# Shaping a nanobody against the toxin RelE

The target, the bacterial addiction module toxin RelE: MNLKIVVRKQAEADIAAAAIWYDQQNPGLGTEYLRAVDVCIASIARNPAMYATVYRTVKRALLRRFPYGIFYIITNENIVIIACLHGKQNPNRIKSRS

The starting binder, a nanobody: DVQLVESGGGLVQPGGSLRLSCAASGRTFSNGDMGWFRQAPGKAREFVVAIDWSGNTDDAVSLEGRFTISRDNAKNTVYLQINSLRPEDTAVYYCASGYRLPYLDDWERIIALYWGQGTLVTVSS

Folding the sequences together gives this model.
Amino acid sequence: MNLKIVVRKQAEADIAAAAIWYDQQNPGLGTEYLRAVDVCIASIARNPAMYATVYRTVKRALLRRFPYGIFYIITNENIVIIACLHGKQNPNRIKSRS
Amino acid sequence: DVQLVESGGGLVQPGGSLRLSCAASGRTFSNGDMGWFRQAPGKAREFVVAIDWSGNTDDAVSLEGRFTISRDNAKNTVYLQINSLRPEDTAVYYCASGYRLPYLDDWERIIALYWGQGTLVTVSS
Repeated sequence: MNLKIVVRKQAEADIAAAAIWYDQQNPGLGTEYLRAVDVCIASIARNPAMYATVYRTVKRALLRRFPYGIFYIITNENIVIIACLHGKQNPNRIKSRS
Repeated sequence: DVQLVESGGGLVQPGGSLRLSCAASGRTFSNGDMGWFRQAPGKAREFVVAIDWSGNTDDAVSLEGRFTISRDNAKNTVYLQINSLRPEDTAVYYCASGYRLPYLDDWERIIALYWGQGTLVTVSS
């Protein structure tokens, strides 16, 4: 059964803000970050139960090469991406998103 | 270090046509996906059409093929041709540069890194 990926607006904003920040540090790095996001989302889509639960039903998948995690929940019909946060960010941010 | 400037908006009558331009400066034009979005007063911004770096395009099905994107890499410019204009097409049109994530549910999911300031299109009889 293949669940659909849905990205919440706040998660989309997280991804965009980080990509812009990386591109400002080194031209082209934002694109590399976005490729890492894409690979991670594809991995979640293939096996959504694989990653650890970090708060209630919220699961976290870590990006390769970048210190960010993609946070998501699984519903009957969807995989819902709720955040993409830096590892140094306050973990309580997930509570407000879940 | 990336700027997008839209132009070509204005007042047109229903059934008319309009061509919008988006001039890009910096490094994203040749390396990024480009798209057009629009926002009517009081409504959420919505996807119109996108073009990837190789020239492949995709458009919102609800727009019935009336919106065509093209790009001129020599001029670092993308264009939006709007045909058979209707009053509901009245909106501010935004050019965006970014990256399309292929695992999102449709073409509306360009992760926009940079936005233009917008150009107003008004369709009124």

The site on RelE spans a helical face, running from E12 to D23 and from T31 to A42, along with nearby strand and loop residues. Acidic side chains sit among hydrophobic ones. Numbering is sequential along each chain and follows no antibody scheme.

The nanobody mostly uses its CDR3 loop. Its Y99 rests on RelE's L34 and R35, its residues 101 to 103 gather around RelE's D38, and its L104 meets the target's V7. Further along, binder residues R109, I111, L113 and Y114 line the stretch from E12 to D23, while R27 in CDR1 forms a salt bridge with D23.

Each step makes one or more substitutions in the baseline, the best design so far. Every structure and every effect on binding here comes from computation, with no experiment behind it.

## CDR3 along the helical face

Step 1. How would L101I change the binder's engagement with RelE?

Result: It weakens predicted engagement. Leucine lies against the target's D38, whereas the isoleucine variant has no reliable modelled position. The two side chains are similarly hydrophobic, which suggests that shape matters here.

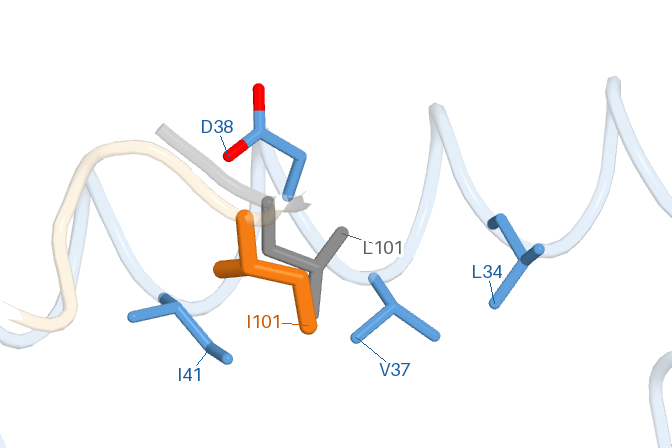
L101I near RelE's L34, V37, D38 and I41, with the old side chain gray, the new one orange and target residues blue. In every panel, a dashed line is a polar contact in that particular model; only those that persist from model to model count as bonds in the text.

Step 2. True or false: R27S, Y103M and A112V together strengthen binding.

Result: False; predicted binding is essentially unchanged, and the baseline stays. S27 gives up arginine's salt bridge and hydrogen bond to RelE's D23. M103 touches the target's I41 and A42 in place of D38 and A42, position 112 still only grazes the surface, and the binder's L104 gains RelE's I5. Gains and losses may cancel.

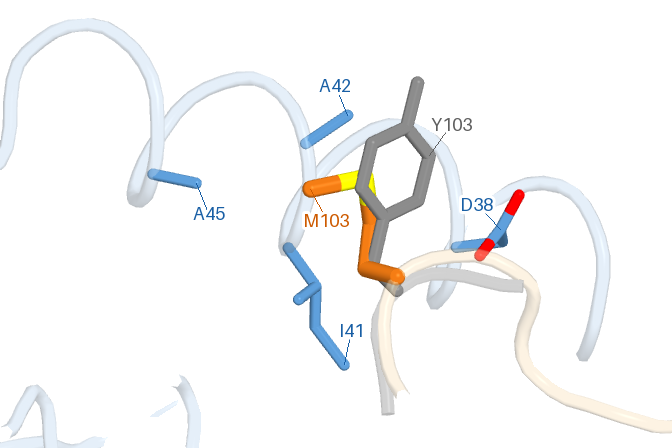
Y103M beside RelE's D38, I41, A42 and A45.

Step 3. A basic question: what does L101E do to affinity?

Result: It reduces predicted affinity. The variant cannot be placed with confidence. Leucine sits against RelE's acidic D38, so glutamate plausibly adds repulsion to the loss of a good fit.

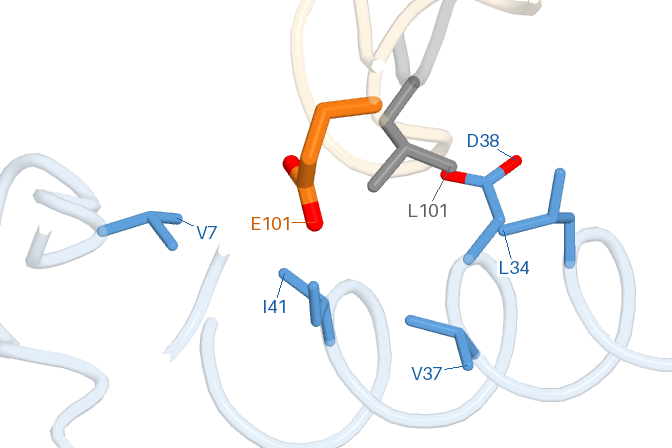
L101E laid onto the earlier design's pose, near RelE's L34, V37, D38 and I41.

Step 4. Is the variant with Y103F and Y114F an improvement over the baseline?

Result: No, it is predicted to bind less well. Both tyrosines lose their hydroxyl, leaving position 114 without the group that can hydrogen-bond to RelE's D23. That may be the cost, but Y103, against the target's D38 and A42, changes too, and the new arrangement is uncertain.

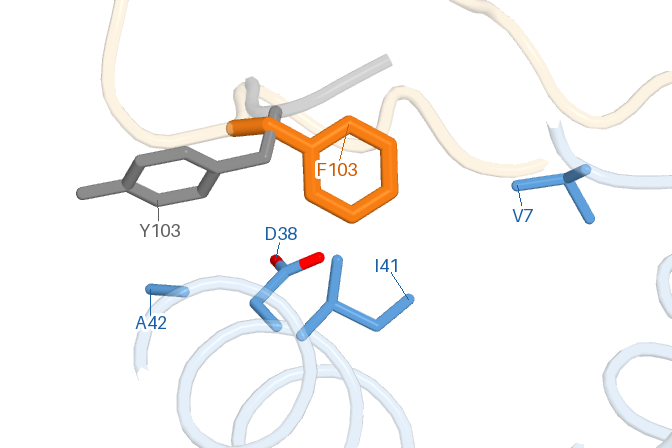
Y103F with RelE's V7, D38, I41 and A42.

Step 5. How would Y103H with L113T change engagement?

Result: The pair weakens modelled engagement, and no dependable pose emerges. In the baseline, Y103 touches RelE's D38 and A42, while L113 covers its A19, I20 and L34. Smaller, more polar threonine probably suits that greasy patch poorly, although histidine may share the blame.

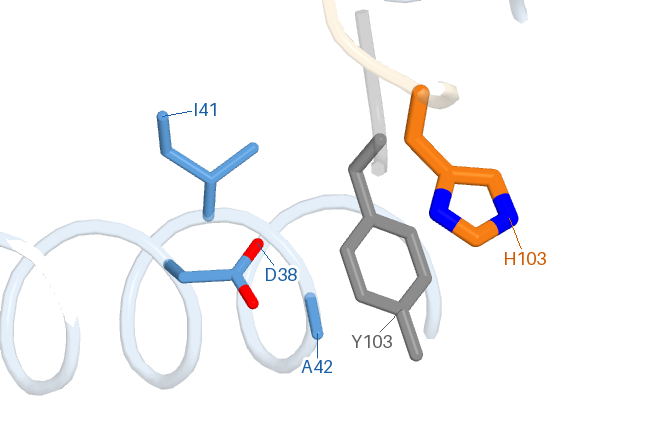
Y103H laid onto the earlier design's pose, beside RelE's D38, I41 and A42.

Step 6. True or false: L101D with L113I strengthens binding.

Result: False; predicted binding gets weaker. Aspartate would put a negative charge beside RelE's D38, and isoleucine would reshape the contact with its A19, I20 and L34. Without a trustworthy pose, either explanation remains possible.

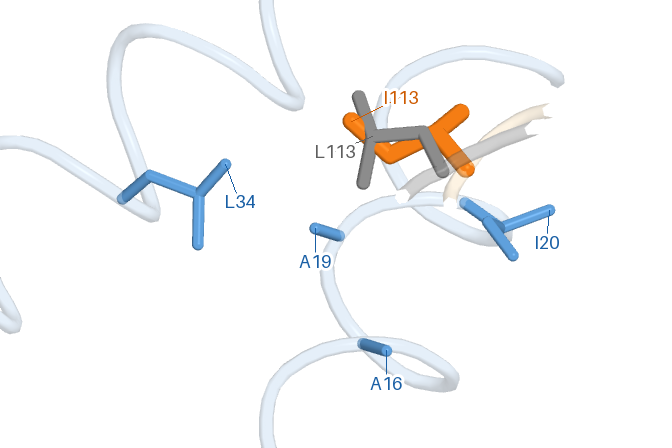
L113I laid onto the earlier design's pose, among RelE's A16, A19, I20 and L34.

Step 7. What do P102Y, L104Y and Y114F together do to affinity?

Result: They reduce expected affinity, and the binder's placement becomes unclear. Large rings replace the proline on RelE's D38 and the leucine on its V7, while the hydroxyl facing its D23 disappears. Crowding and lost hydrogen bonding could both contribute.

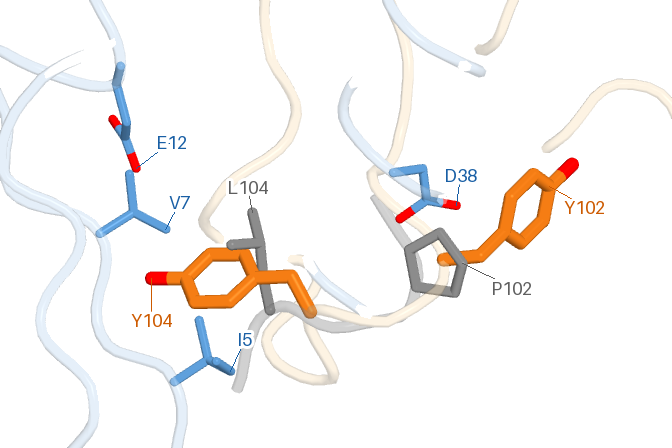
L104Y and P102Y with RelE's I5, V7, E12 and D38.

## Around RelE's D38

Step 8. Is L101V an improvement over the baseline, still the starting design?

Result: No, it is a predicted setback. As with isoleucine, the model finds no convincing pose. Valine is shorter and branches closer to the backbone, so it may be unable to reproduce leucine's fit against RelE's D38.

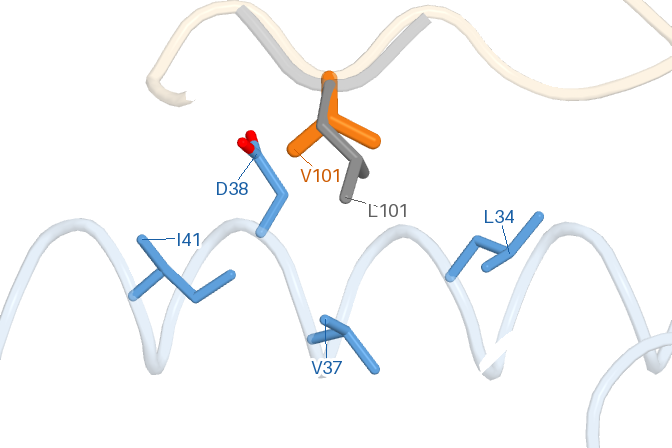
L101V near RelE's L34, V37, D38 and I41.

Step 9. How would P102S change engagement?

Result: It strengthens predicted engagement and joins the baseline. Proline only rests against RelE's D38, whereas serine hydrogen-bonds to it through both backbone and side chain. Proline has neither a backbone NH nor a hydroxyl to offer a carboxylate, which likely explains the gain. The binder's Y99 now also touches and hydrogen-bonds to D38, though its I111 and L113 lose contact with the target's E12 and L34, respectively.

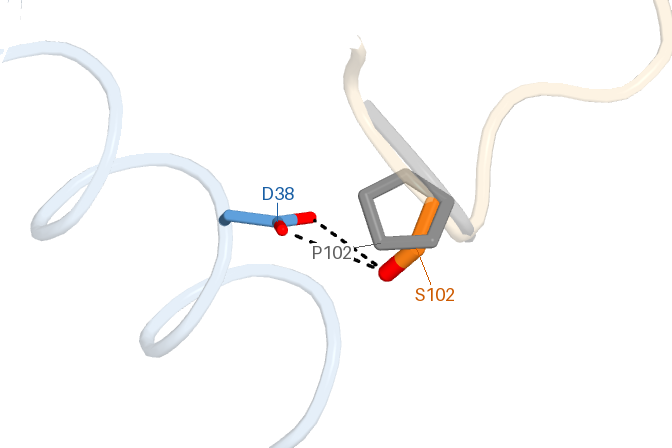
P102S beside RelE's D38.

Step 10. True or false: L101Q strengthens binding.

Result: False; predicted binding gets far weaker. Leucine's contact with RelE's D38 gives way to an unresolved pose. With polar, acidic and other branched side chains all faring worse, this position seems to need leucine's shape as well as its hydrophobicity.

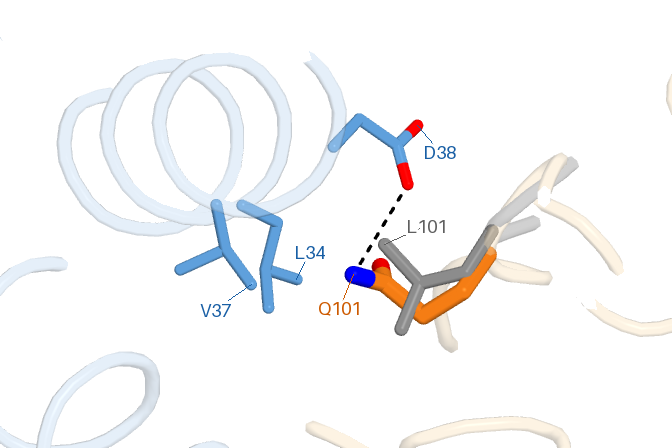
L101Q near RelE's L34, V37 and D38.

Step 11. A simple question: what does Y103G do to affinity?

Result: It leaves predicted affinity about the same and is not kept. In this baseline, tyrosine lies on RelE's I41 and A42. Glycine merely brushes D38, while the binder's L104 picks up the target's I5. The ring appears dispensable.

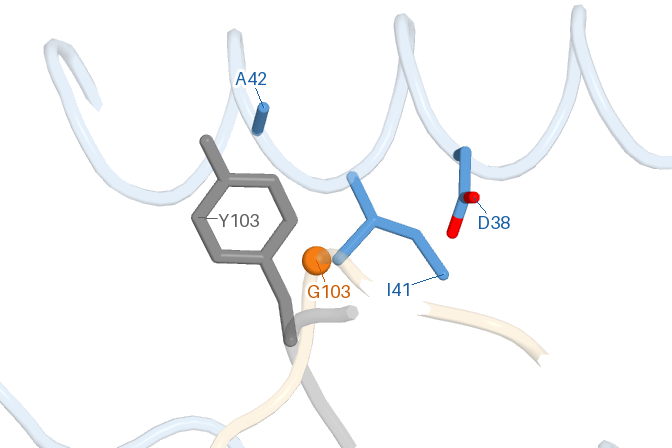
Y103G with RelE's D38, I41 and A42.

## From RelE's K4 and E12 across to A42

Step 12. Is D105S an improvement over the baseline?

Result: No, it is predicted to be on par, so D105 stays. Aspartate touches RelE's K4 and serine makes no lasting contact, while the binder's Y114 adds packing against the target's D23. This particular contact with K4 seems to matter little.

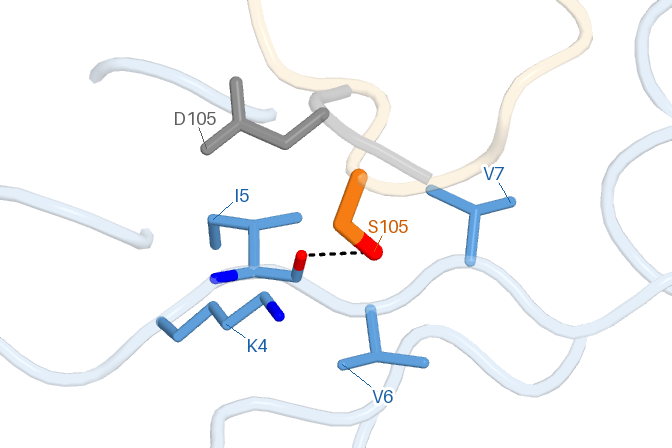
D105S alongside RelE's K4, I5, V6 and V7.

Step 13. How would D105E, R109S and I110L together change engagement?

Result: They greatly strengthen predicted engagement, and all three are carried forward. R109, which pairs with RelE's E12 in the starting design, has no stable contact in this baseline, whereas S109 hydrogen-bonds to E12. Position 105 still touches the target's K4, and position 110 has no consistent partner before or after.

The binder's neighboring residues gain too: D106 forms a salt bridge with RelE's K4, W107 hydrogen-bonds to its E12, and L104 reaches its I5. The loop may be settling better as a whole, but no single substitution can take the credit.

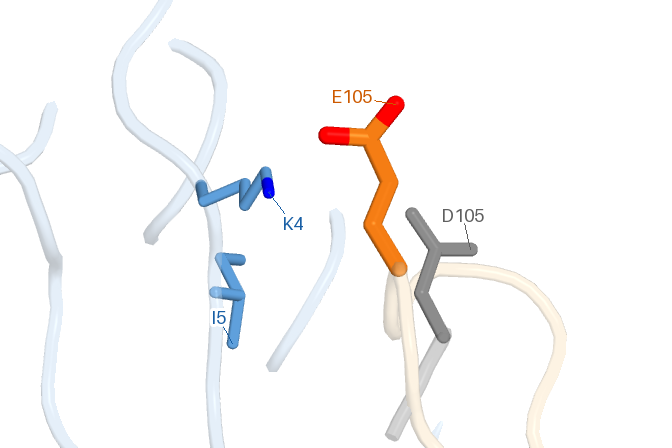
D105E beside RelE's K4 and I5.

Step 14. True or false: S102L with D106L strengthens binding.

Result: False; modelled binding gets much weaker. L102 keeps the backbone hydrogen bond to RelE's D38 but replaces the side-chain bond with packing, and L106 loses the salt bridge to its K4. The binder's Y99 also stops packing against D38, and its S109 lets go of E12. These charged target residues appear to prefer polar partners, though the two substitutions are not tested separately.

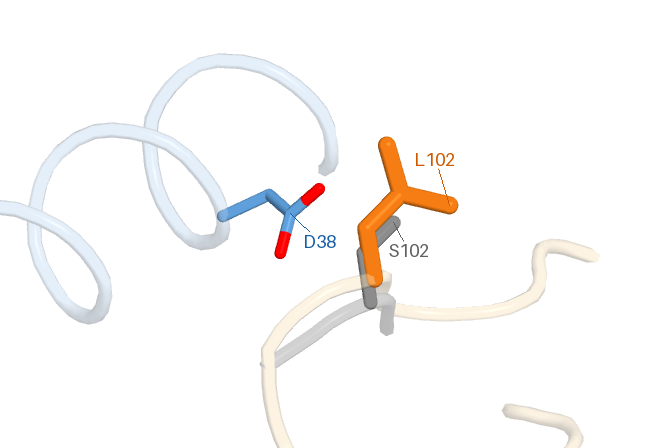
S102L beside RelE's D38.

Step 15. What do Y103H and S109A do to affinity?

Result: They sharply reduce predicted affinity. Alanine lacks serine's hydroxyl and loses the hydrogen bond to RelE's E12. H103 keeps contact with the target's A42 and hydrogen-bonds to D38, and the binder's R27 regains its salt bridge with D23. The loss at E12 is the obvious suspect, but histidine also appears in the weaker variant of step 5 and cannot be cleared.

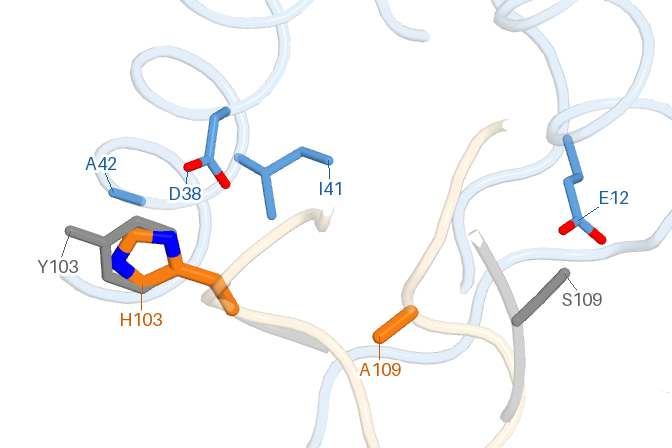
Y103H and S109A with RelE's E12, D38, I41 and A42.

Step 16. Is the variant with D58Y and Y103A an improvement over the baseline?

Result: Yes, a predicted improvement, and both substitutions are kept. Where tyrosine leans on RelE's D38 and A42, alanine fits against I41 and A42 and hydrogen-bonds to D38 through its backbone. The binder's L101 gains the target's V37, although E105 leaves K4 and W107 loses its hydrogen bond to E12.

A small side chain may let the loop sit closer. Position 58, in CDR2, has no persistent target contact in either form, but an indirect contribution remains possible.

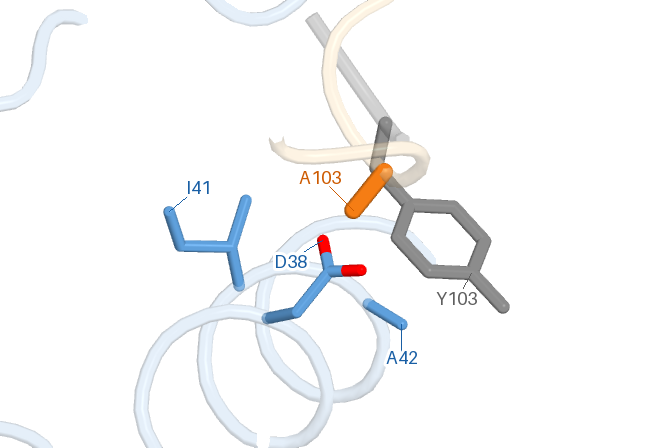
Y103A with RelE's D38, I41 and A42.

Step 17. How would L104D, W107Y and S109N together change engagement?

Result: They greatly weaken predicted engagement, so the baseline stands. D104 still touches RelE's I5 and hydrogen-bonds to its backbone, but loses leucine's contact with V7. Y107 trades packing on the target's E12 for a hydrogen bond, and N109 bonds to E12 as serine does.

Elsewhere, the binder's Y99, L101 and I111 lose contact with RelE's T31, V37 and L34, respectively, while new packing appears at its E12 and A16. The added hydrogen bonds may not repay the lost hydrophobic contact.

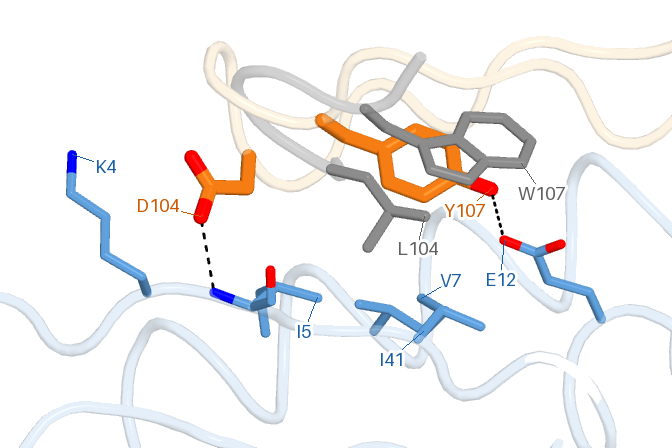
L104D and W107Y with RelE's K4, I5, V7, E12 and I41.

## The whole interface

The best design comes from step 16. It carries D58Y, P102S, Y103A, D105E, R109S and I110L, has a confidently modelled interface, and is predicted to bind far better than the start.

Its sequence: DVQLVESGGGLVQPGGSLRLSCAASGRTFSNGDMGWFRQAPGKAREFVVAIDWSGNTYDAVSLEGRFTISRDNAKNTVYLQINSLRPEDTAVYYCASGYRLSALEDWESLIALYWGQGTLVTVSS

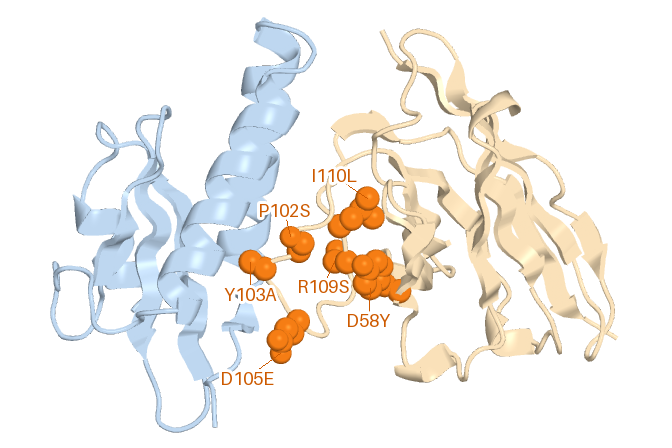
The final complex, with RelE pale blue, the nanobody pale orange and side chains that differ from the start as orange spheres.

What does RelE want from a binder? The predictions favor a CDR3 that surrounds the target's D38 with hydrogen-bond donors: Y99, S102 and the backbone of A103, a position that needs no large ring. They also favor polar partners for RelE's other charges, with the binder's S109 at E12, D106 at K4 and Y114 at D23, though that evidence comes from combined substitutions.

Between these polar contacts, the favored design packs hydrophobic side chains. The binder's L101 lies on RelE's V37 and D38, L104 on I5 and V7, and I111 and L113 across I15, A16, A19, I20 and L34.

Above all, the predictions argue against replacing L101, even with a close relative. More tentatively, they disfavor removing the polar groups at binder positions 102, 106, 109 and 114, or exchanging the leucines at 104 and 113 for polar or differently shaped side chains.